Side-chain changes in a minibinder against an XRE-family regulator

The starting design is a 67-residue minibinder that lays two helices across a largely helical surface of its target, a Selenomonadaceae transcriptional regulator containing an XRE-family helix-turn-helix domain.

Target sequence: MFGERLRNLREHQEMSQGEAAQKLGITQNTYSRYERGIREPDYETLKKIANFYDVSIDYLLGNDDPSIEEDLTDLENILMNGRYTIYAHFPTDDERETLRDFLRVLYRRK

Starting design: PSREERIRNTERIIELIEEELEELKREYRRLRREGASEKEIEKVARKIFLGYGLLGFVKNMLEELKQ

Co-folded model of the target and the binder:
């Protein structure tokens, strides 16, 4: 969980493990071990990582970020009330409800 | 949320959609194997179909955020 989230954050910024480690002031081997889940950072290092990637410590630890719930709510609102196409047509009310219900299952998985 | 946070959240949402689609496909195969009613199978098939539509929609949102 932590290691996978760490890898996703690094890859989003298109950095190598070496580049991320250098910017964090740690060795590449240590950074690689964090991504692989072999080693857990201490709290001070966790704070450095969170600050560097501009995320919460809760996000890094697998407690979903409150902002993702805001984005899920915004997406739900778009799906129910917005103007968009799906499979080259405007969604019916029944399709919108099905999409909303699909999205609401995701709230449980987070 | 910042643009960077929206990008990360959208990537996570895509992962969640992909996980749910895999679970629904397993359910579809199970229902077919067990000889469930056509109505029950169709309901799951519709969820899968629309779920892939949602996946495409959210992937387009991600691409727009990255521009």
């Amino acid at each position: 969980m932590f290691g996978e989230r760490l890898r996703n954050l690094r890859e989003h910024q298109e950095m190598s493990q070496g580049e991320a480690a250098q910017k964090l002031g740690i060795t590449q081997n240590t950074y690689s071990r964090y991504e692989r889940g072999i080693r857990e950072p201490d709290y001070e290092t966790l704070k450095k990582i969170a600050n560097f990637y501009d995320v919460s410590i809760d996000y890094l630890l697998g407690n979903d970020d409150p902002s993702i719930e805001e984005d899920l709510t915004d997406l739900e609102n778009i799906l129910m009330n917005g103007r968009y196409t799906i499979y080259a047509h405007f969604p019916t009310d029944d399709e919108r409800e099905t999409l909303r219900d699909f999205l609401r299952v995701l709230y449980r998985r987070k | 949320p910042s643009r960077e946070e929206r990008i990360r959240n959208t990537e996570r949402i895509i992962e969640l959609i992909e996980e749910e689609l895999e679970e629904l496909k397993r359910e579809y195969r199970r229902l077919r194997r067990e000889g469930a009613s056509e109505k029950e199978i169709e309901k799951v098939a519709r969820k899968i179909f629309l779920g892939y539509g949602l996946l495409g929609f959210v992937k387009n949102m991600l691409e727009e955020l990255k521009q």

The binder's first helix runs from target S67, I68 and D71 to target F102, V105 and R109. Its second helix covers target L75, I78 and L79 and meets the loop bearing target Y84 and Y87.

All structures and outcomes are computed, not measured, and reflect how a structure prediction model rates each variant's interface. Each round alters the best design so far, the incumbent, and is judged against it.

Round 1 combines R6Q and E23I, and the variant ranks far worse. In the incumbent, binder R6 only grazes target D71, while binder E23, farther along the first helix, forms a salt bridge with target R109. Isoleucine cannot keep that bridge, but the model finds no reliable placement for the variant, and the pair does not separate the two effects.

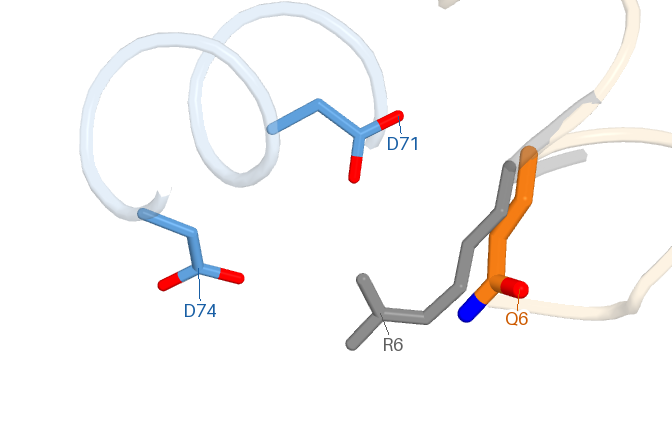
R6Q beside target D71 and D74, with the old side chain in gray, the new one in orange and target residues in blue. In every panel, a dashed line is a polar contact in that particular model; the text follows the consensus of the predictions, so the two can differ.

Round 2 tries L16V with L50F, and predicted affinity is much lower. Binder L16 rests against target L106 and R109, and binder L50, on the second helix, against target E95 and T98. Valine may reach too little and phenylalanine may crowd its neighbors, though the new complex is too uncertain to confirm either.

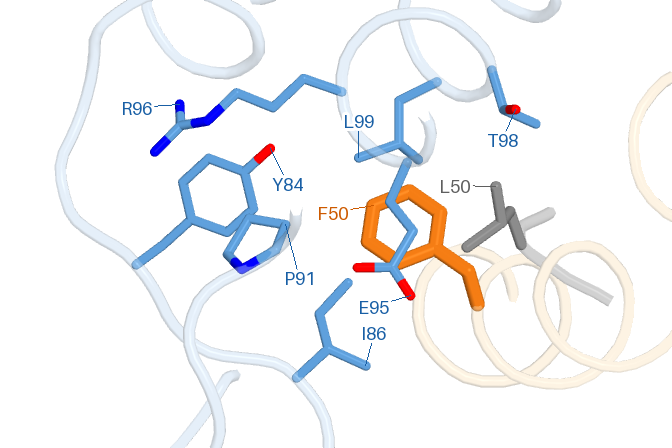
L50F among target residues including Y84, I86, E95, T98 and L99.

In round 3, R6I alone is predicted to be severely damaging. The binder no longer docks convincingly, which the arginine's faint contact with target D71 does not explain. Both replacements of R6 remove a positive charge near an acidic part of the target, so longer-range attraction may matter.

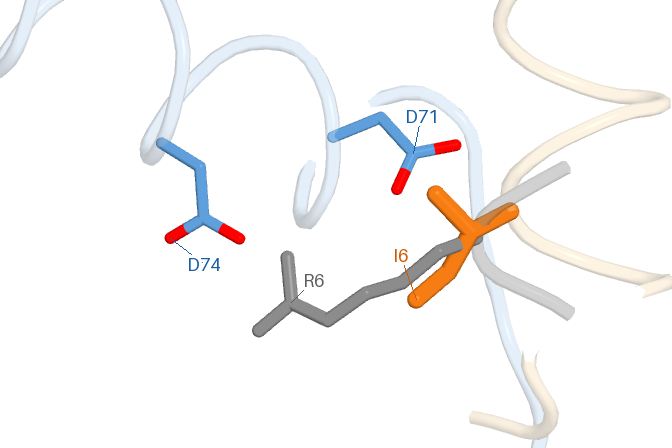
R6I near target D71 and D74.

Round 4 makes E20Y, which ranks better and becomes the incumbent. The glutamate on the first helix lies against target F102 and V105 and forms a salt bridge with target R109. Tyrosine gives up the bridge but keeps both hydrophobic partners, suggesting that an aromatic ring suits this patch better than a carboxylate. The gain comes even though binder F57 loses contact with target L79.

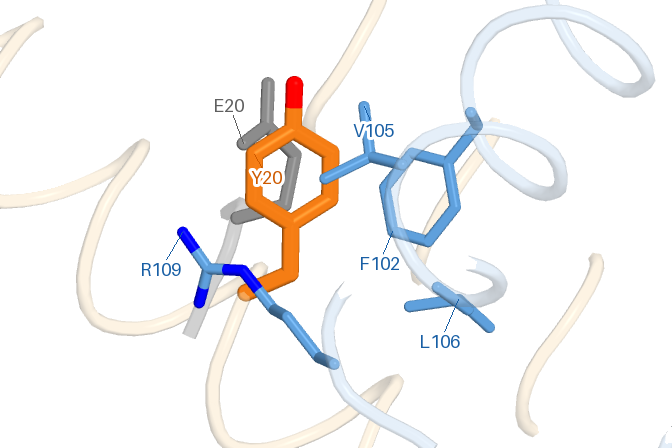
E20Y with target F102, V105, L106 and R109.

Round 5 introduces L24A and ranks far worse. The leucine, a helical turn beyond binder Y20, touches target F102, whereas alanine makes no lasting contact. Binder K47 now meets F102, and binder V58 loses target L75. The shorter side chain probably leaves a gap in the hydrophobic cover around that phenylalanine.

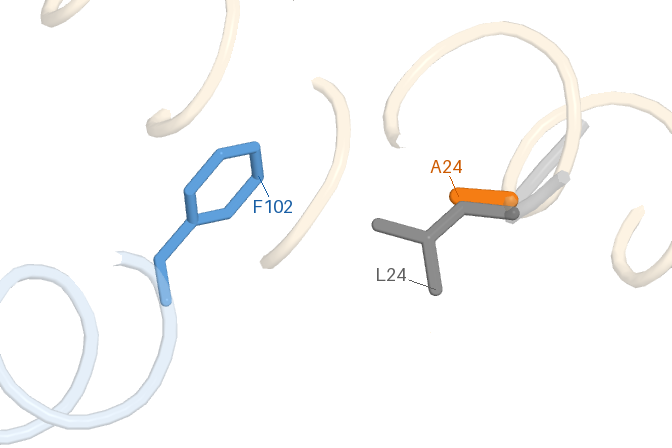
L24A next to target F102.

With Y20I in round 6, predicted affinity is lower. Isoleucine keeps the tyrosine's partners, target F102 and V105, and adds target L106 and R109. Binder F57 regains target L79, but binder L24 comes away from target F102. Touching more residues need not mean a better fit, and the flat ring may support the surrounding packing better than a branched chain does.

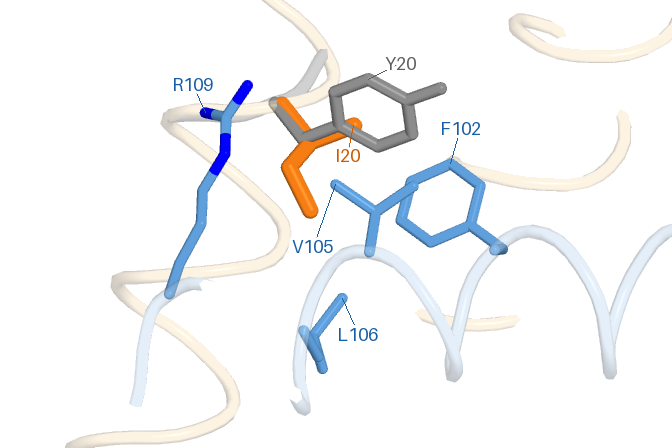
Y20I with target F102, V105, L106 and R109, the old binder overlaid on the new pose.

Round 7 tests N9F, which is predicted to be very damaging. Binder N9, early in the first helix, hydrogen-bonds to target S67, including its backbone, and to target D71, while nestling against target I68. The variant has no dependable pose, but phenylalanine cannot make those bonds and may be too bulky for the site.

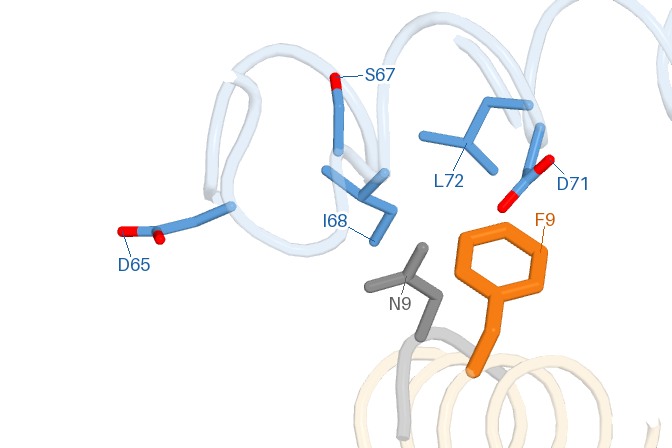
N9F among target D65, S67, I68, D71 and L72.

F57A, in round 8, ranks far below the incumbent. From the second helix, the binder's ring lies on target L75, I78 and Y84. A methyl group cannot cover that hydrophobic surface, which is a likely reason the model fails to settle on a complex.

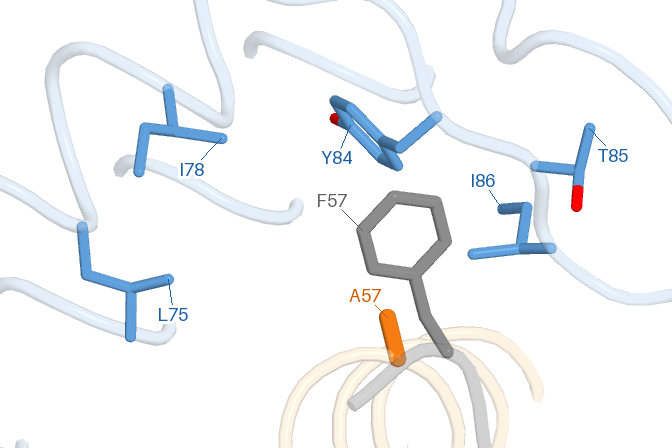
F57A facing target L75, I78, Y84, T85 and I86.

Round 9 pairs I13M with G53E, and predicted affinity falls sharply. Binder I13 sits against target I68 and L72, while the backbone of binder G53 hydrogen-bonds to target Y87. Methionine may fit less snugly, or a glutamate side chain may block the close approach that glycine allows. Without a trustworthy structure or separate changes, the cause stays open.

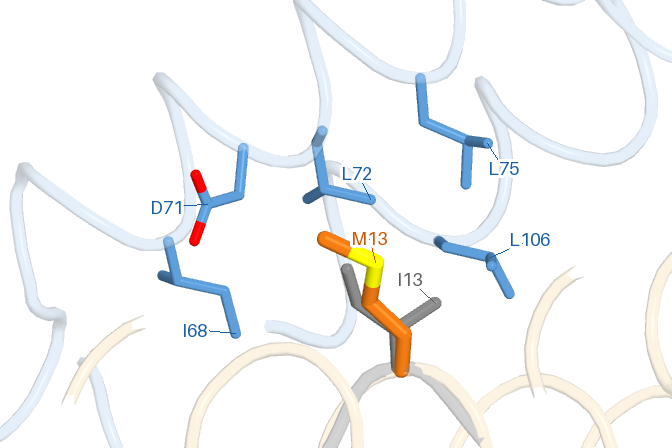
I13M with target I68, D71, L72, L75 and L106, the variant overlaid on the earlier design's pose.

Round 10 brings N9E and I17F, which together rank far worse. Glutamate would put a negative charge where binder N9 bonds to the acidic target D71. Phenylalanine would add bulk where binder I17 meets target F102 and L106. The variant's placement is uncertain and either change could be responsible, although the result agrees with N9F in pointing to a need for asparagine.

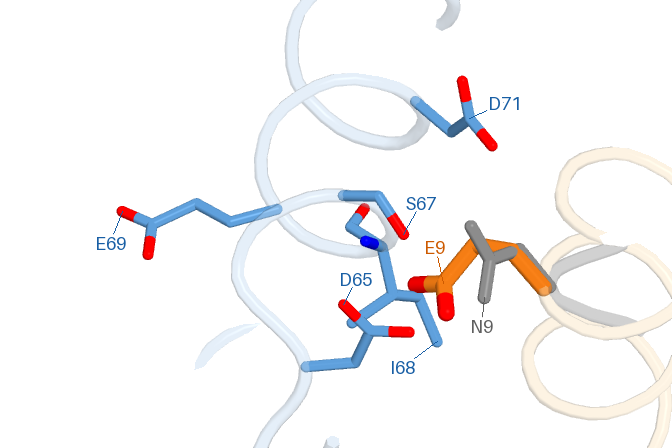
N9E near target D65, S67, I68, E69 and D71, the variant superimposed on the earlier design's pose.

In round 11, P1L is predicted to be tolerated, with no real gain. The binder's terminal proline touches target S67 and E70. Leucine keeps only S67, while binder R6 gains a salt bridge with target D71. These shifts may offset each other or simply matter little, and the incumbent keeps its proline.

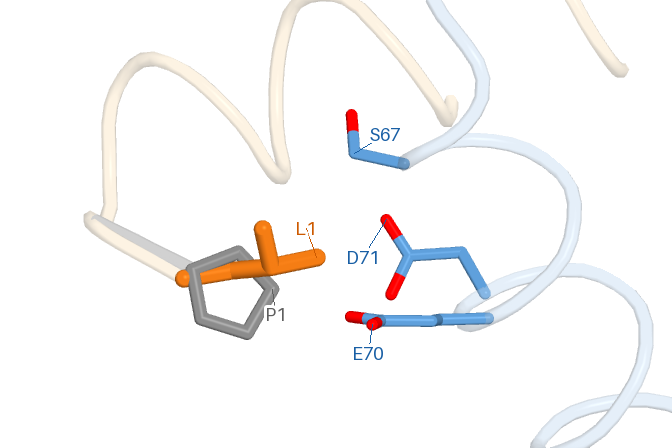
P1L with target S67, E70 and D71, the old binder overlaid on the new pose.

Round 12 makes E5Q and K47M, and the pair is predicted to be advantageous. Binder E5 holds a negative charge close to target D65, and neutral glutamine rests against that aspartate instead. On the second helix, binder K47 only skims target T98 and F102, whereas methionine settles onto both. Binder R8 also gains target Y59, and binder R12 gains target M1 while nearing the like-charged target R5. Relief of repulsion and added hydrophobic packing are both plausible causes, and neither is tested alone. Both changes join E20Y in the incumbent.

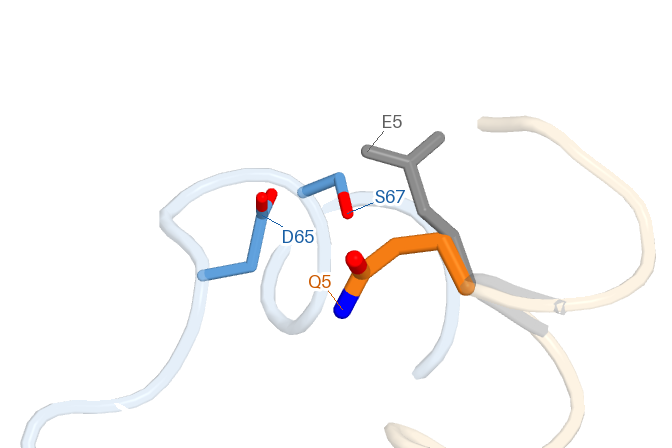
E5Q beside target D65 and S67, the old binder superimposed on the new pose.

Round 13 tries P1S with F49Y and ranks about level. Serine trades the proline's contact with target S67 for a glancing one with target D65. Nearby binder residues pick up target P66, while contacts with target Y59 and M1 and a hydrogen bond to S67 drop away. On the second helix, tyrosine keeps the phenylalanine's packing and backbone hydrogen bond with target Y87. Neither change is kept.

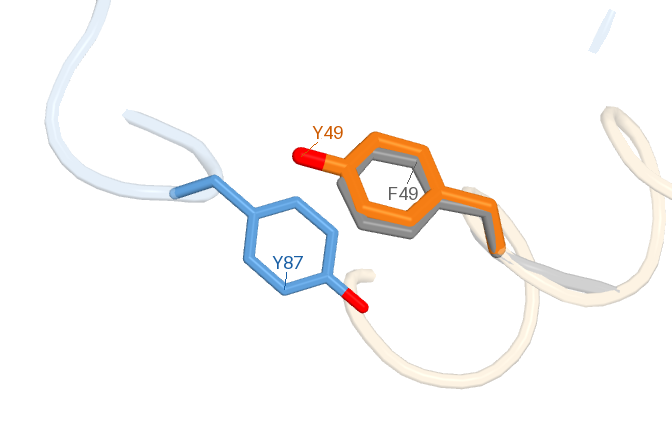
F49Y against target Y87, the old binder overlaid on the new pose.

P1S and R32V, in round 14, leave predicted affinity essentially unchanged. The serine again lets go of target S67, and binder Q5 and N9 engage target P66. Binder position 32, late in the first helix, has no stable target contact as arginine or valine, which probably explains its tolerance. The incumbent stands.

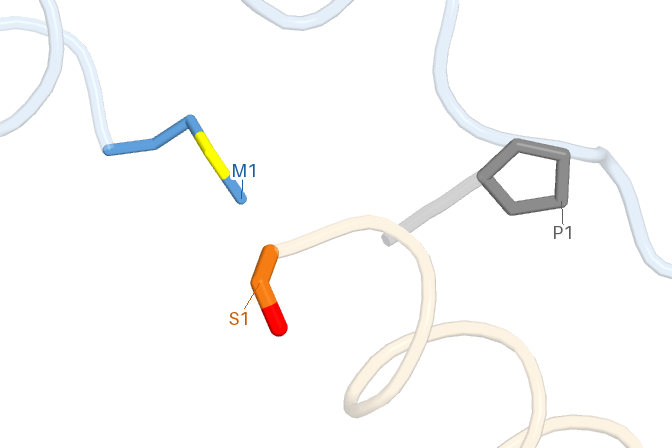
P1S with target M1, the old binder superimposed on the new pose.

Round 15 combines R46Q and K59E on the second helix, and they are predicted to be neutral together. Binder R46 forms a salt bridge with target D94 in the starting design, but in the incumbent it only brushes target D94, E95 and T98. Glutamine brushes T98 alone. Binder position 59 makes no persistent contact with either charge, so little seems to be at stake, and neither change carries forward.

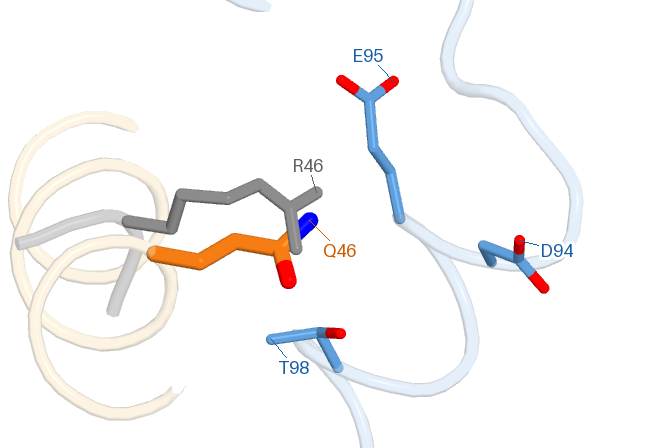
R46Q near target D94, E95 and T98.

Round 16 tests F49Y by itself, and it ranks about the same as the incumbent, which stays. Either ring lies against target Y87, and the hydrogen bond survives because it comes from the binder's backbone. Elsewhere, binder E15 is no longer close to the like-charged target E4, and binder M47 loses target T98. The added hydroxyl appears to offer nothing useful.

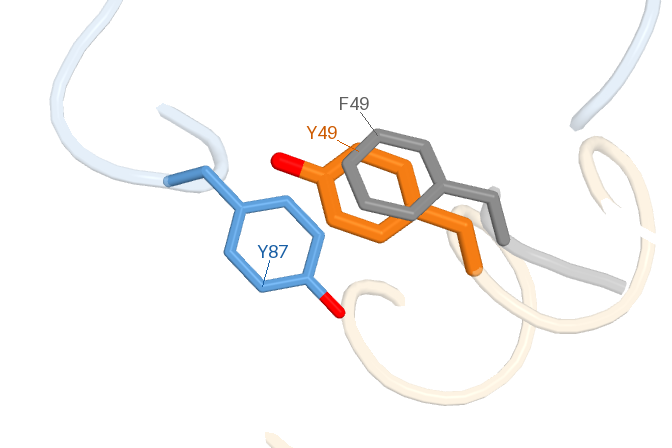
F49Y alongside target Y87.

The best design overall carries E5Q, E20Y and K47M. It ranks far better than the start, and its interface is predicted with confidence.

Final design: PSREQRIRNTERIIELIEEYLEELKREYRRLRREGASEKEIEKVARMIFLGYGLLGFVKNMLEELKQ

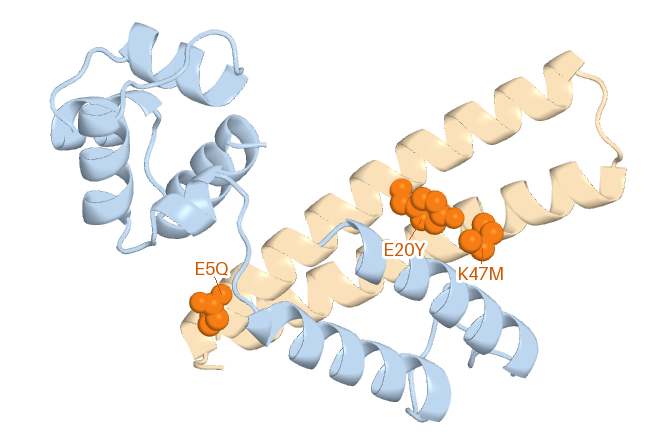
The final complex, with the target in pale blue, the binder in pale orange and the side chains changed by E5Q, E20Y and K47M as orange spheres.

The predictions favor a binder that surrounds target F102 and V105 with hydrophobic side chains. Binder position 20 does better with tyrosine than with glutamate or isoleucine, and position 24 appears to need leucine's reach, with binder I17, L21 and L54 completing the cluster. A second hydrophobic patch, around target L75, I78 and Y84, calls for a large side chain such as binder F57. Methionine at binder position 47, on target T98 and F102, and neutral glutamine at position 5, beside target D65, are favored as a pair.

Near target S67 and D71, the predictions favor polar chemistry, with a hydrogen-bonding asparagine at binder position 9 and an arginine at position 6. They argue against hydrophobic replacements at those sites and against trimming binder L24 or F57 to alanine. L16V, L50F, I13M, G53E, N9E, I17F and E23I deserve caution, though each is seen only within a damaging pair. Binder positions 1, 32, 46, 49 and 59 accept the changes tried, with no predicted gain.